The target was the heavy-metal-associated domain-containing protein from Arenibacter, possibly a single domain of it.

Target sequence: MWAVAKIQHLKTDADRLKIIRNLNRILDIRVVDVDVLEGKLFFRYKNSFAFEQAKRELYRIGYPMITYTRSGEPNESTDQSYWT

Starting minibinder: HHRRLSEEELREARREFIRRARALAEKTRGKPPRQRIAYLTGFTIIFAFRLLRRAGYSEEEANEILDELEPEILRGVERYVRRLQEAEERERQ

Structure prediction before any mutation:
């Protein structure tokens, strides 16, 4: 499953590297890319438990997830903010 | 309630996918190729997941199918982004 999320305080390459390092330690999480200019994080996750682990870890390291869209959520209309 | 979409439903989904993928390709113009690939791959996977759910696949089934297909989806998006980059470069001439 895939997700894209808006991340608070994601402003620099240092922020990007810290996020990548900490999230890739989670077994069922893999960072795909980080768009620093847009403050967006792209990652894969195996299940809803792993998604929540990523959300908690981001909060713990000072980069809270503000909003997101993901393959595990049917019919959410948040796509306009991420894709259009 | 079949576990399949009709031919008409599939044609509508294909048109919607193409329309939104083209809009996203334009919206991401100027971003590094790796980021354009991430946007378009993420959109494709999420769109395909929702289509499989509509067709009656469970969340687990849809996830398994897309995990299997992801390498092919990624390669297709990479080719598409390469073509976009080339076309946009010619426009700047």
């Amino acid at each position: 499953m895939w997700a894209v999320a808006k991340i608070q305080h994601l402003k620099t390459d240092a922020d990007r590297l810290k996020i990548i390092r900490n999230l890739n330690r989670i077994l069922d999480i893999r960072v795909v890319d980080v768009d620093v200019l847009e403050g967006k994080l792209f990652f894969r996750y195996k299940n809803s438990f792993a998604f929540e682990q990523a959300k908690r870890e981001l909060y713990r390291i000072g980069y809270p997830m503000i909003t997101y869209t993901r393959s595990g959520e049917p019919n959410e209309s948040t796509d306009q903010s991420y894709w259009t | 309630h079949h576990r399949r979409l009709s031919e008409e439903e599939l044609r509508e989904a294909r048109r919607e996918f193409i329309r939104r993928a083209r809009a996203l390709a334009e919206k991401t113009r100027g971003k590094p190729p790796r980021q354009r690939i991430a946007y378009l791959t993420g959109f494709t996977i999420i769109f395909a997941f929702r289509l499989l759910r509509r067709a009656g696949y469970s969340e687990e089934e849809a996830n398994e199918i897309l995990d299997e297909l992801e390498p092919e989806i990624l390669r297709g998006v990479e080719r598409y982004v390469r073509r976009l980059q080339e076309a946009e470069e010619r426009e700047r001439q």

All structures and binding effects described here were inferred by computation, and none was measured.

The first step combined F43Y and E59Q in the binder. F43, in helix 2, had packed against target W83, while E59, in helix 3, had only grazed target M1 and G72. Predicted affinity decreased sharply, and the starting design remained the template, the best design so far. Y43 contacted target V4 and W83, and Q59 remained peripheral, but binder K27 and Y39 lost their packing on target T84 and W83, respectively. The added hydroxyl may have disturbed this aromatic cluster, although neither mutation was tested alone.

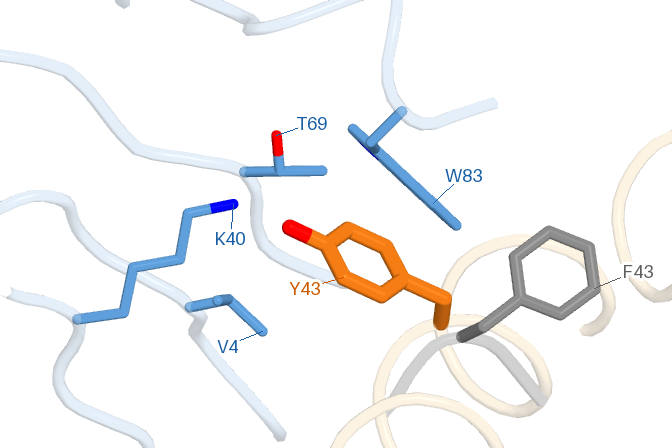
F43Y with target V4, K40, T69 and W83; in the close-ups, the old side chain is gray, the new one orange and target residues blue. In every panel, a dashed line is a polar contact in that particular model; some don't hold up in repeat predictions, and the text doesn't count them.

Step 2 paired G42E with E70Q. Binder G42, in helix 2, had lain at the edge of contact with target W2 and W83. Binder E70, in helix 3, had packed against target W2 and R44, hydrogen-bonding to the former and forming a salt bridge with the latter. The variant was far inferior by the score and had no reliably predicted pose. Placing a carboxylate between aromatic rings and neutralizing the salt bridge could both have been costly.

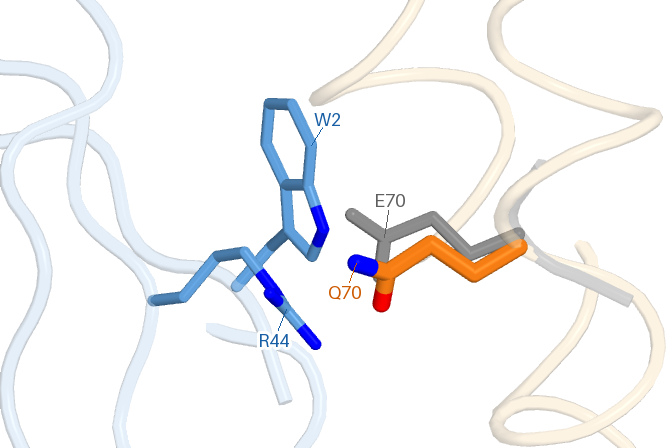
E70Q, laid onto the earlier design's pose, with target W2 and R44.

Step 3 introduced R50N in helix 2, where the arginine had hydrogen-bonded to target T69 and the backbone of E73 and formed a salt bridge with D79. The modelled interaction got weaker. N50 only brushed target S71 and E73, suggesting that in this template the shorter, neutral side chain could not replace those polar contacts.

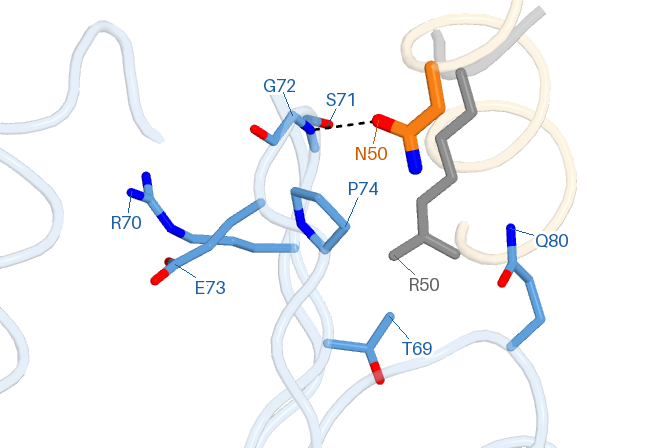
R50N with target T69, R70, S71, G72 and E73.

In step 4, I46V altered a helix 2 residue that had packed against target T69, R70 and W83. The mutation was predicted to be strongly deleterious, and the binder could no longer be placed with confidence. Valine is just one methylene group smaller, so this site probably depended on close hydrophobic filling.

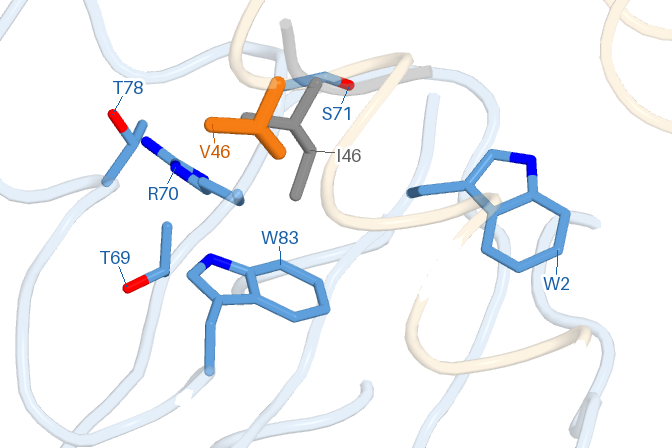
I46V with target W2, T69, R70, S71 and W83.

I45Y and E70S followed in step 5. Binder I45, in helix 2, had rested on target W2, and E70 had engaged both W2 and R44. A large decrease in predicted affinity resulted, with no dependable pose. Tyrosine may have crowded W2, and serine lacks the reach and charge to pair with R44, but their effects could not be separated.

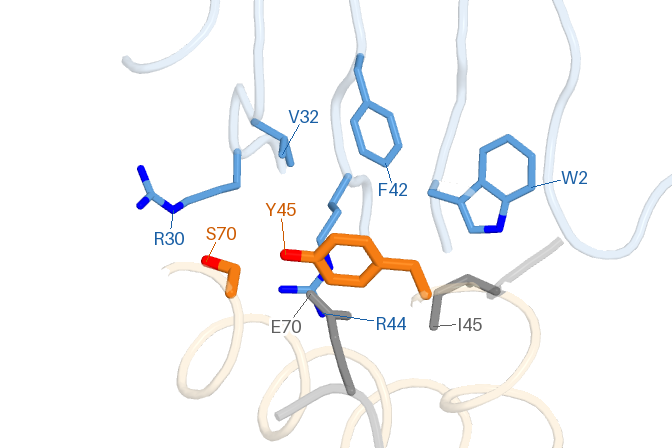
I45Y and E70S with target W2, F42 and R44.

Step 6 combined R20Y and F49H. Binder R20, in helix 1, had made marginal contact with target D79 and W83, and F49, in helix 2, had covered target S71 and G72. This design was inferior by the score. Y20 made no persistent contact, and H49 packed on S71 alone. The smaller, more polar ring may have covered the target loop less well, and losing the arginine may also have contributed.

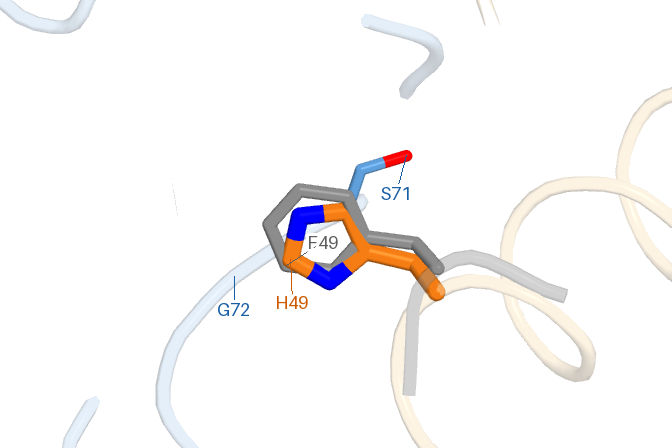
F49H with target S71 and G72.

Step 7 joined R20Y to R50K, replacing the binder arginine near target D79 and W83 and the one bonded to T69, E73 and D79. Predicted affinity decreased. Y20 again found no stable partner, and K50 only skimmed target E73, P74 and E76. Positive charge alone thus did not preserve the bonds of R50, though the mutation at position 20 could also explain the decline.

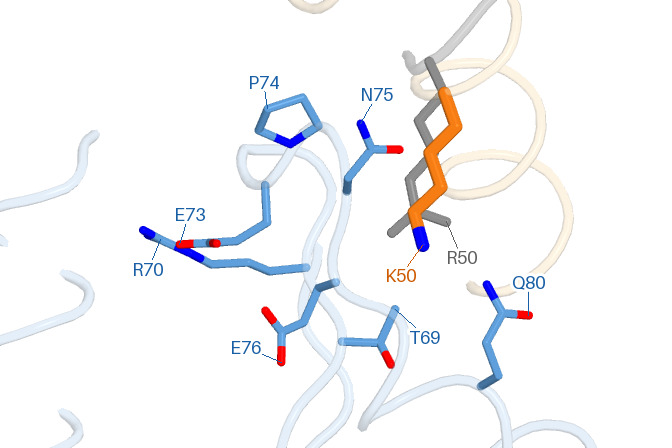
R50K with target T69, E73, P74 and E76.

In step 8, R34K and E70K changed two salt-bridging binder residues: R34, in helix 2, had paired with target D33, and E70 with target R44. The modelled interaction got much weaker, and the pose became uncertain. R34K conserved charge, whereas E70K would have placed a positive group beside R44, making repulsion a plausible but unisolated cause.

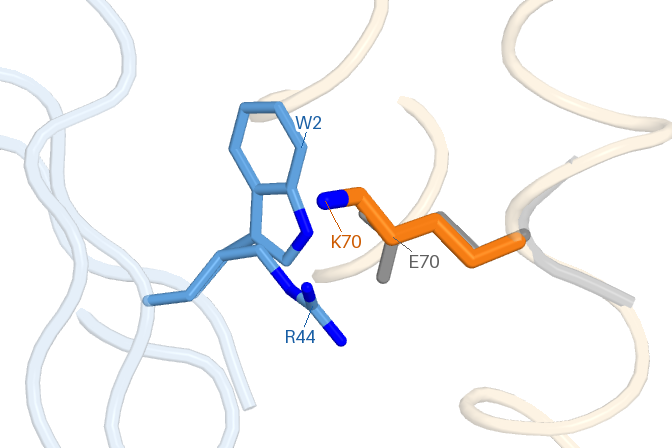
E70K, laid onto the earlier design's pose, with target W2 and R44.

Step 9 introduced L24I in helix 1 and F43H in helix 2. Both original residues had packed against target W83. The pair was predicted to be highly deleterious and yielded no trustworthy binding geometry. Altered branching at one position and greater polarity at the other may have spoiled the hydrophobic surface that received the tryptophan.

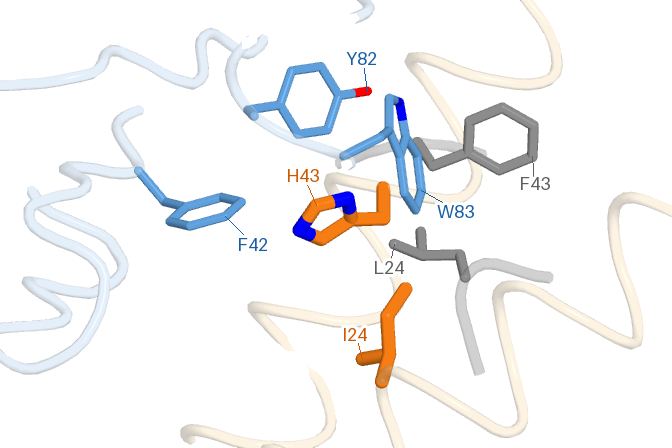
F43H and L24I with target F42, Y82 and W83.

Step 10 tested R20H alone, at the binder position that had lightly touched target D79 and W83. Predicted affinity decreased. H20 made only a glancing contact with target Q80. Such sparse contacts did not explain the result well, although longer-range attraction between arginine and D79 would fit both the histidine and tyrosine variants.

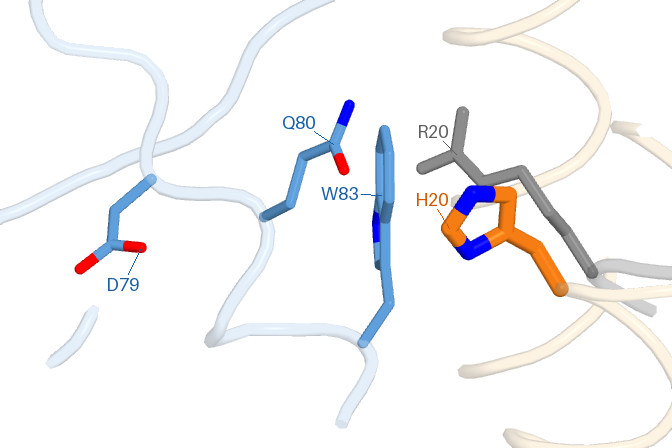
R20H with target D79, Q80 and W83.

Step 11 introduced Q35L near the start of helix 2. The glutamine had hydrogen-bonded to the backbone of target V34 and packed against D35. The modelled interaction got stronger, and this variant became the template. L35 gave up the hydrogen bond but packed against both D33 and D35 of the target. Nonpolar contact along this strand was apparently worth more than a bond for which water could compete.

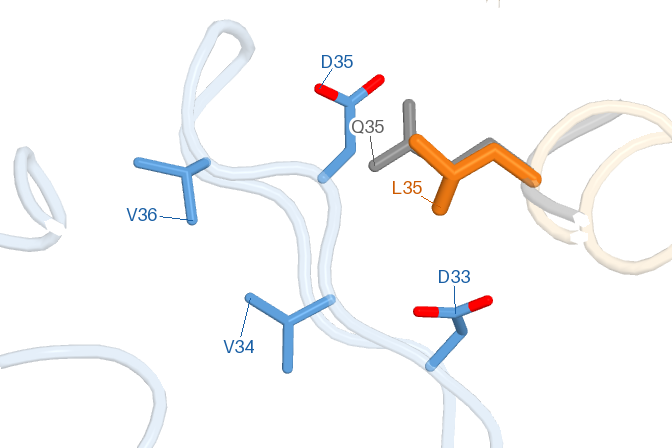
Q35L with target D33, V34, D35 and V36.

In step 12, L35K and F43V replaced the binder leucine lying on target D33 and D35 and the phenylalanine lying on W83. The variant was far inferior to the template by the score, and its placement was unreliable. Any attraction between lysine and the aspartates was insufficient, perhaps because the two mutations together removed too much hydrophobic packing.

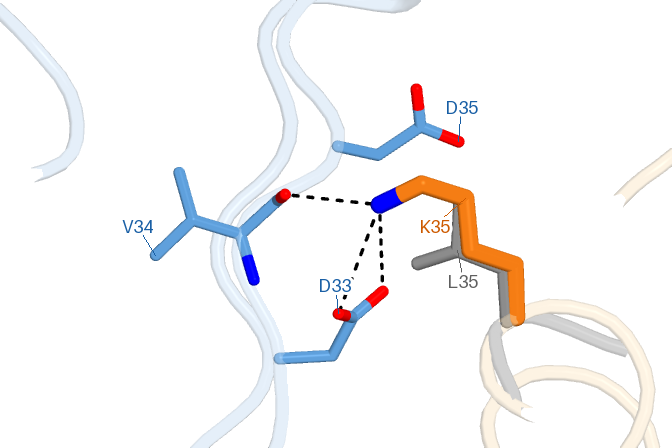
L35K with target D33, V34 and D35.

Step 13 combined L35Q, reverting the residue against target D33 and D35, with G42V, at the glycine just reaching target W2 and W83. Predicted affinity decreased substantially. Q35 recovered its original contacts, and V42 packed against target W2, V4, F42 and W83, while binder E70 lost its hydrogen bond to W2. The reversion probably accounted for part of the decline. Despite its added contacts, the branched valine may also have been too bulky for this gap.

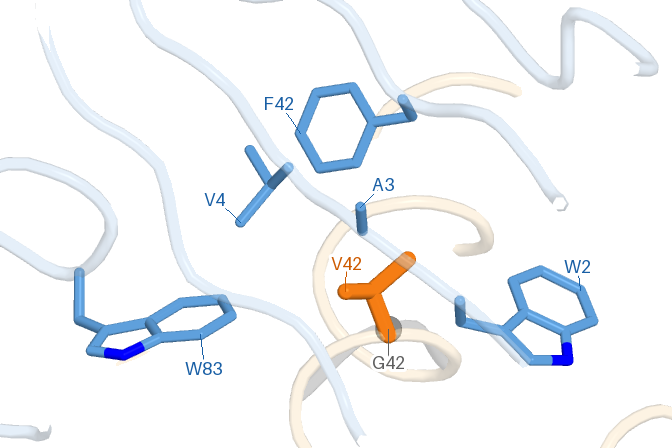
G42V with target W2, V4, F42 and W83.

Step 14 introduced E59R, at the helix 3 position loosely adjoining target M1 and G72. The mutation was predicted to be deleterious. R59 packed against target P74, a gain that did not explain the outcome. The charge reversal may have been unfavorable near the target's amino terminus.

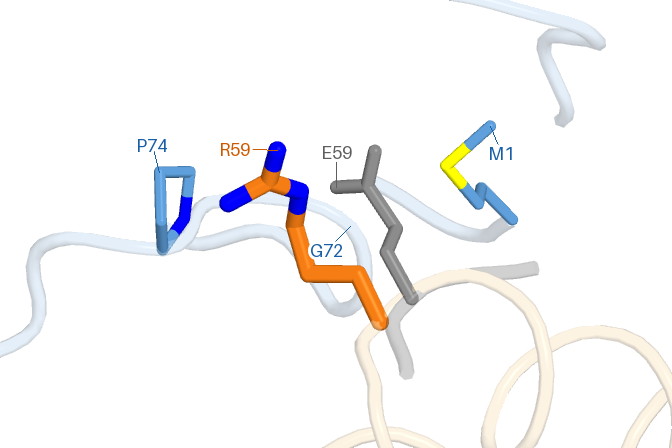
E59R with target M1, G72 and P74.

Step 15 paired P33A and I45M, both in helix 2. Binder P33 had made no lasting target contact, and I45 had packed against target W2. The design was superior by the score, and both mutations entered the template. A33 remained free of steady contacts, and M45 still lay on W2. Flexible methionine may have fitted the indole ring better, or alanine may have adjusted the start of the helix; the contacts did not distinguish these possibilities.

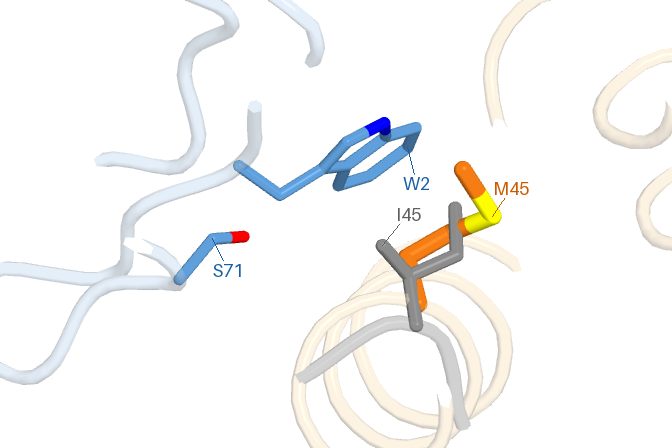
I45M with target W2 and S71.

In step 16, M45R and R50A were combined. Binder M45 had packed on target W2, and R50 in this template had bonded to target T69, D79 and the backbone of R70. The modelled interaction got weaker. R45 kept contact with W2 but lay close to the like-charged target R44, and A50 had no steady partner. Binder E70 also lost its contacts with W2, and K27 its hydrogen bond to the backbone of target T84. Both repulsion and lost polar bonds probably contributed.

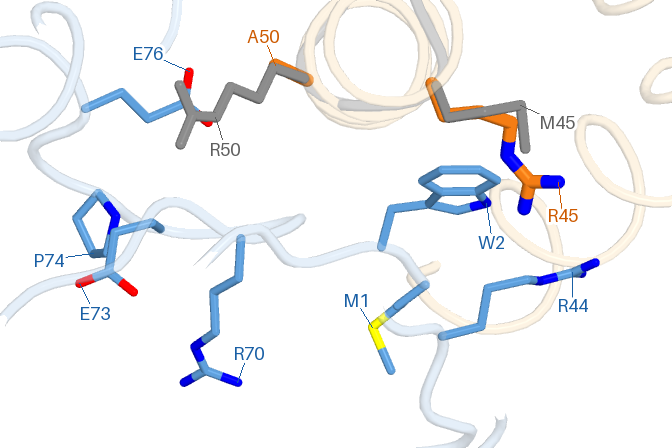
R50A and M45R with target W2, R44, R70 and E73.

Step 17 combined L35Q with I46F. Binder L35 had contacted target D33 and D35, and I46 had by then packed against target W2, T69, R70, S71 and W83. Predicted affinity decreased greatly. Q35 again bonded to the backbone of target V34, while F46 contacted T69, Q80 and W83. Binder D67 and E70 gained contacts with target M1 and R44, respectively, but F49 left M1, and R50 lost its hydrogen bonds to T69 and R70. The rigid ring likely fitted poorly and displaced its neighbors, adding to the cost of the reversion.

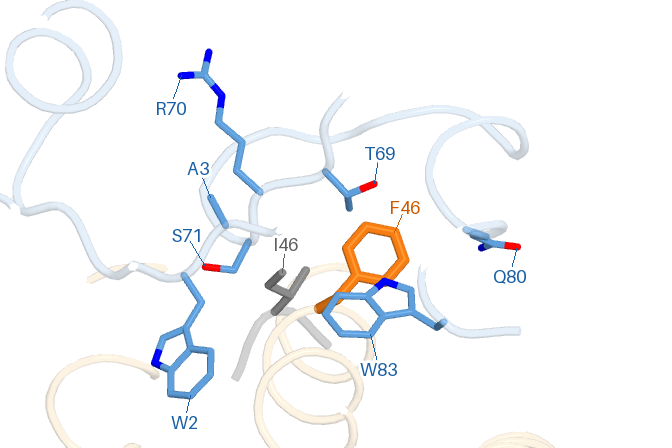
I46F with target W2, T69, R70, S71, Q80 and W83.

Step 18 paired G42A with R50N. Binder G42 had scarcely reached target W2 and W83, while R50 had bonded to target T69, R70 and D79. The combination was predicted to be beneficial and became the template. A42 packed against target W2 and F42, and N50 hydrogen-bonded to the backbone of G72 and E73. Binder A38 gained contact with target D33, although E70 lost its contacts with W2. A methyl group may have filled the gap without crowding it, while also favoring the helix. Because R50N alone had lowered predicted affinity in step 3, its role probably depended on the surrounding mutations, and neither change could be credited separately.

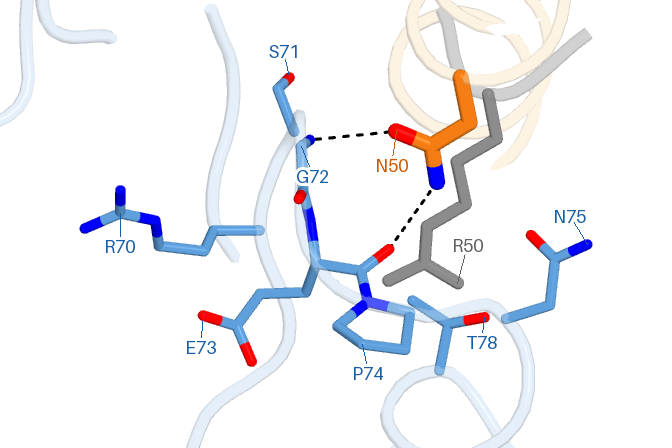
R50N with target R70, S71, G72 and E73.

This design, carrying P33A, Q35L, G42A, I45M and R50N, was the best overall. It was far superior to the starting design by the score, and its interface was predicted with confidence.

Final sequence: HHRRLSEEELREARREFIRRARALAEKTRGKPARLRIAYLTAFTMIFAFNLLRRAGYSEEEANEILDELEPEILRGVERYVRRLQEAEERERQ

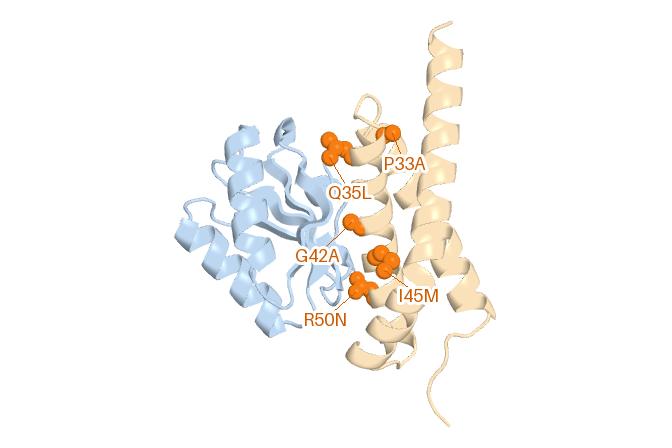
The final complex, with the target pale blue, the binder pale orange and side chains differing from the start shown as orange spheres.

Overall, the predictions favored a closely fitted hydrophobic face on binder helix 2. Binder L24, Y39, F43 and I46 surrounded target W83, while T41, A42, M45 and I46 met target W2. The preferred side chains were isoleucine at position 46, phenylalanine at 43 and 49, leucine at 35, and, in combination with other mutations, a small alanine at 42 and a flexible methionine at 45.

Around this core, the favored design had complementary charges: binder K31 against target D35 and E38, R34 against target D33, and D67 and E70 against target R44. Binder Y39 hydrogen-bonded to target D35, and N63 to the backbone of M1. Position 50 suited a hydrogen-bonding side chain, either arginine or, in the final context, asparagine. The predictions disfavored shrinking I46, replacing R20 and reversing the charge of E59. On the less direct evidence of paired mutations, they also argued against replacing F43 or E70, enlarging position 46, going beyond alanine at 42, and placing positive charge near target R44.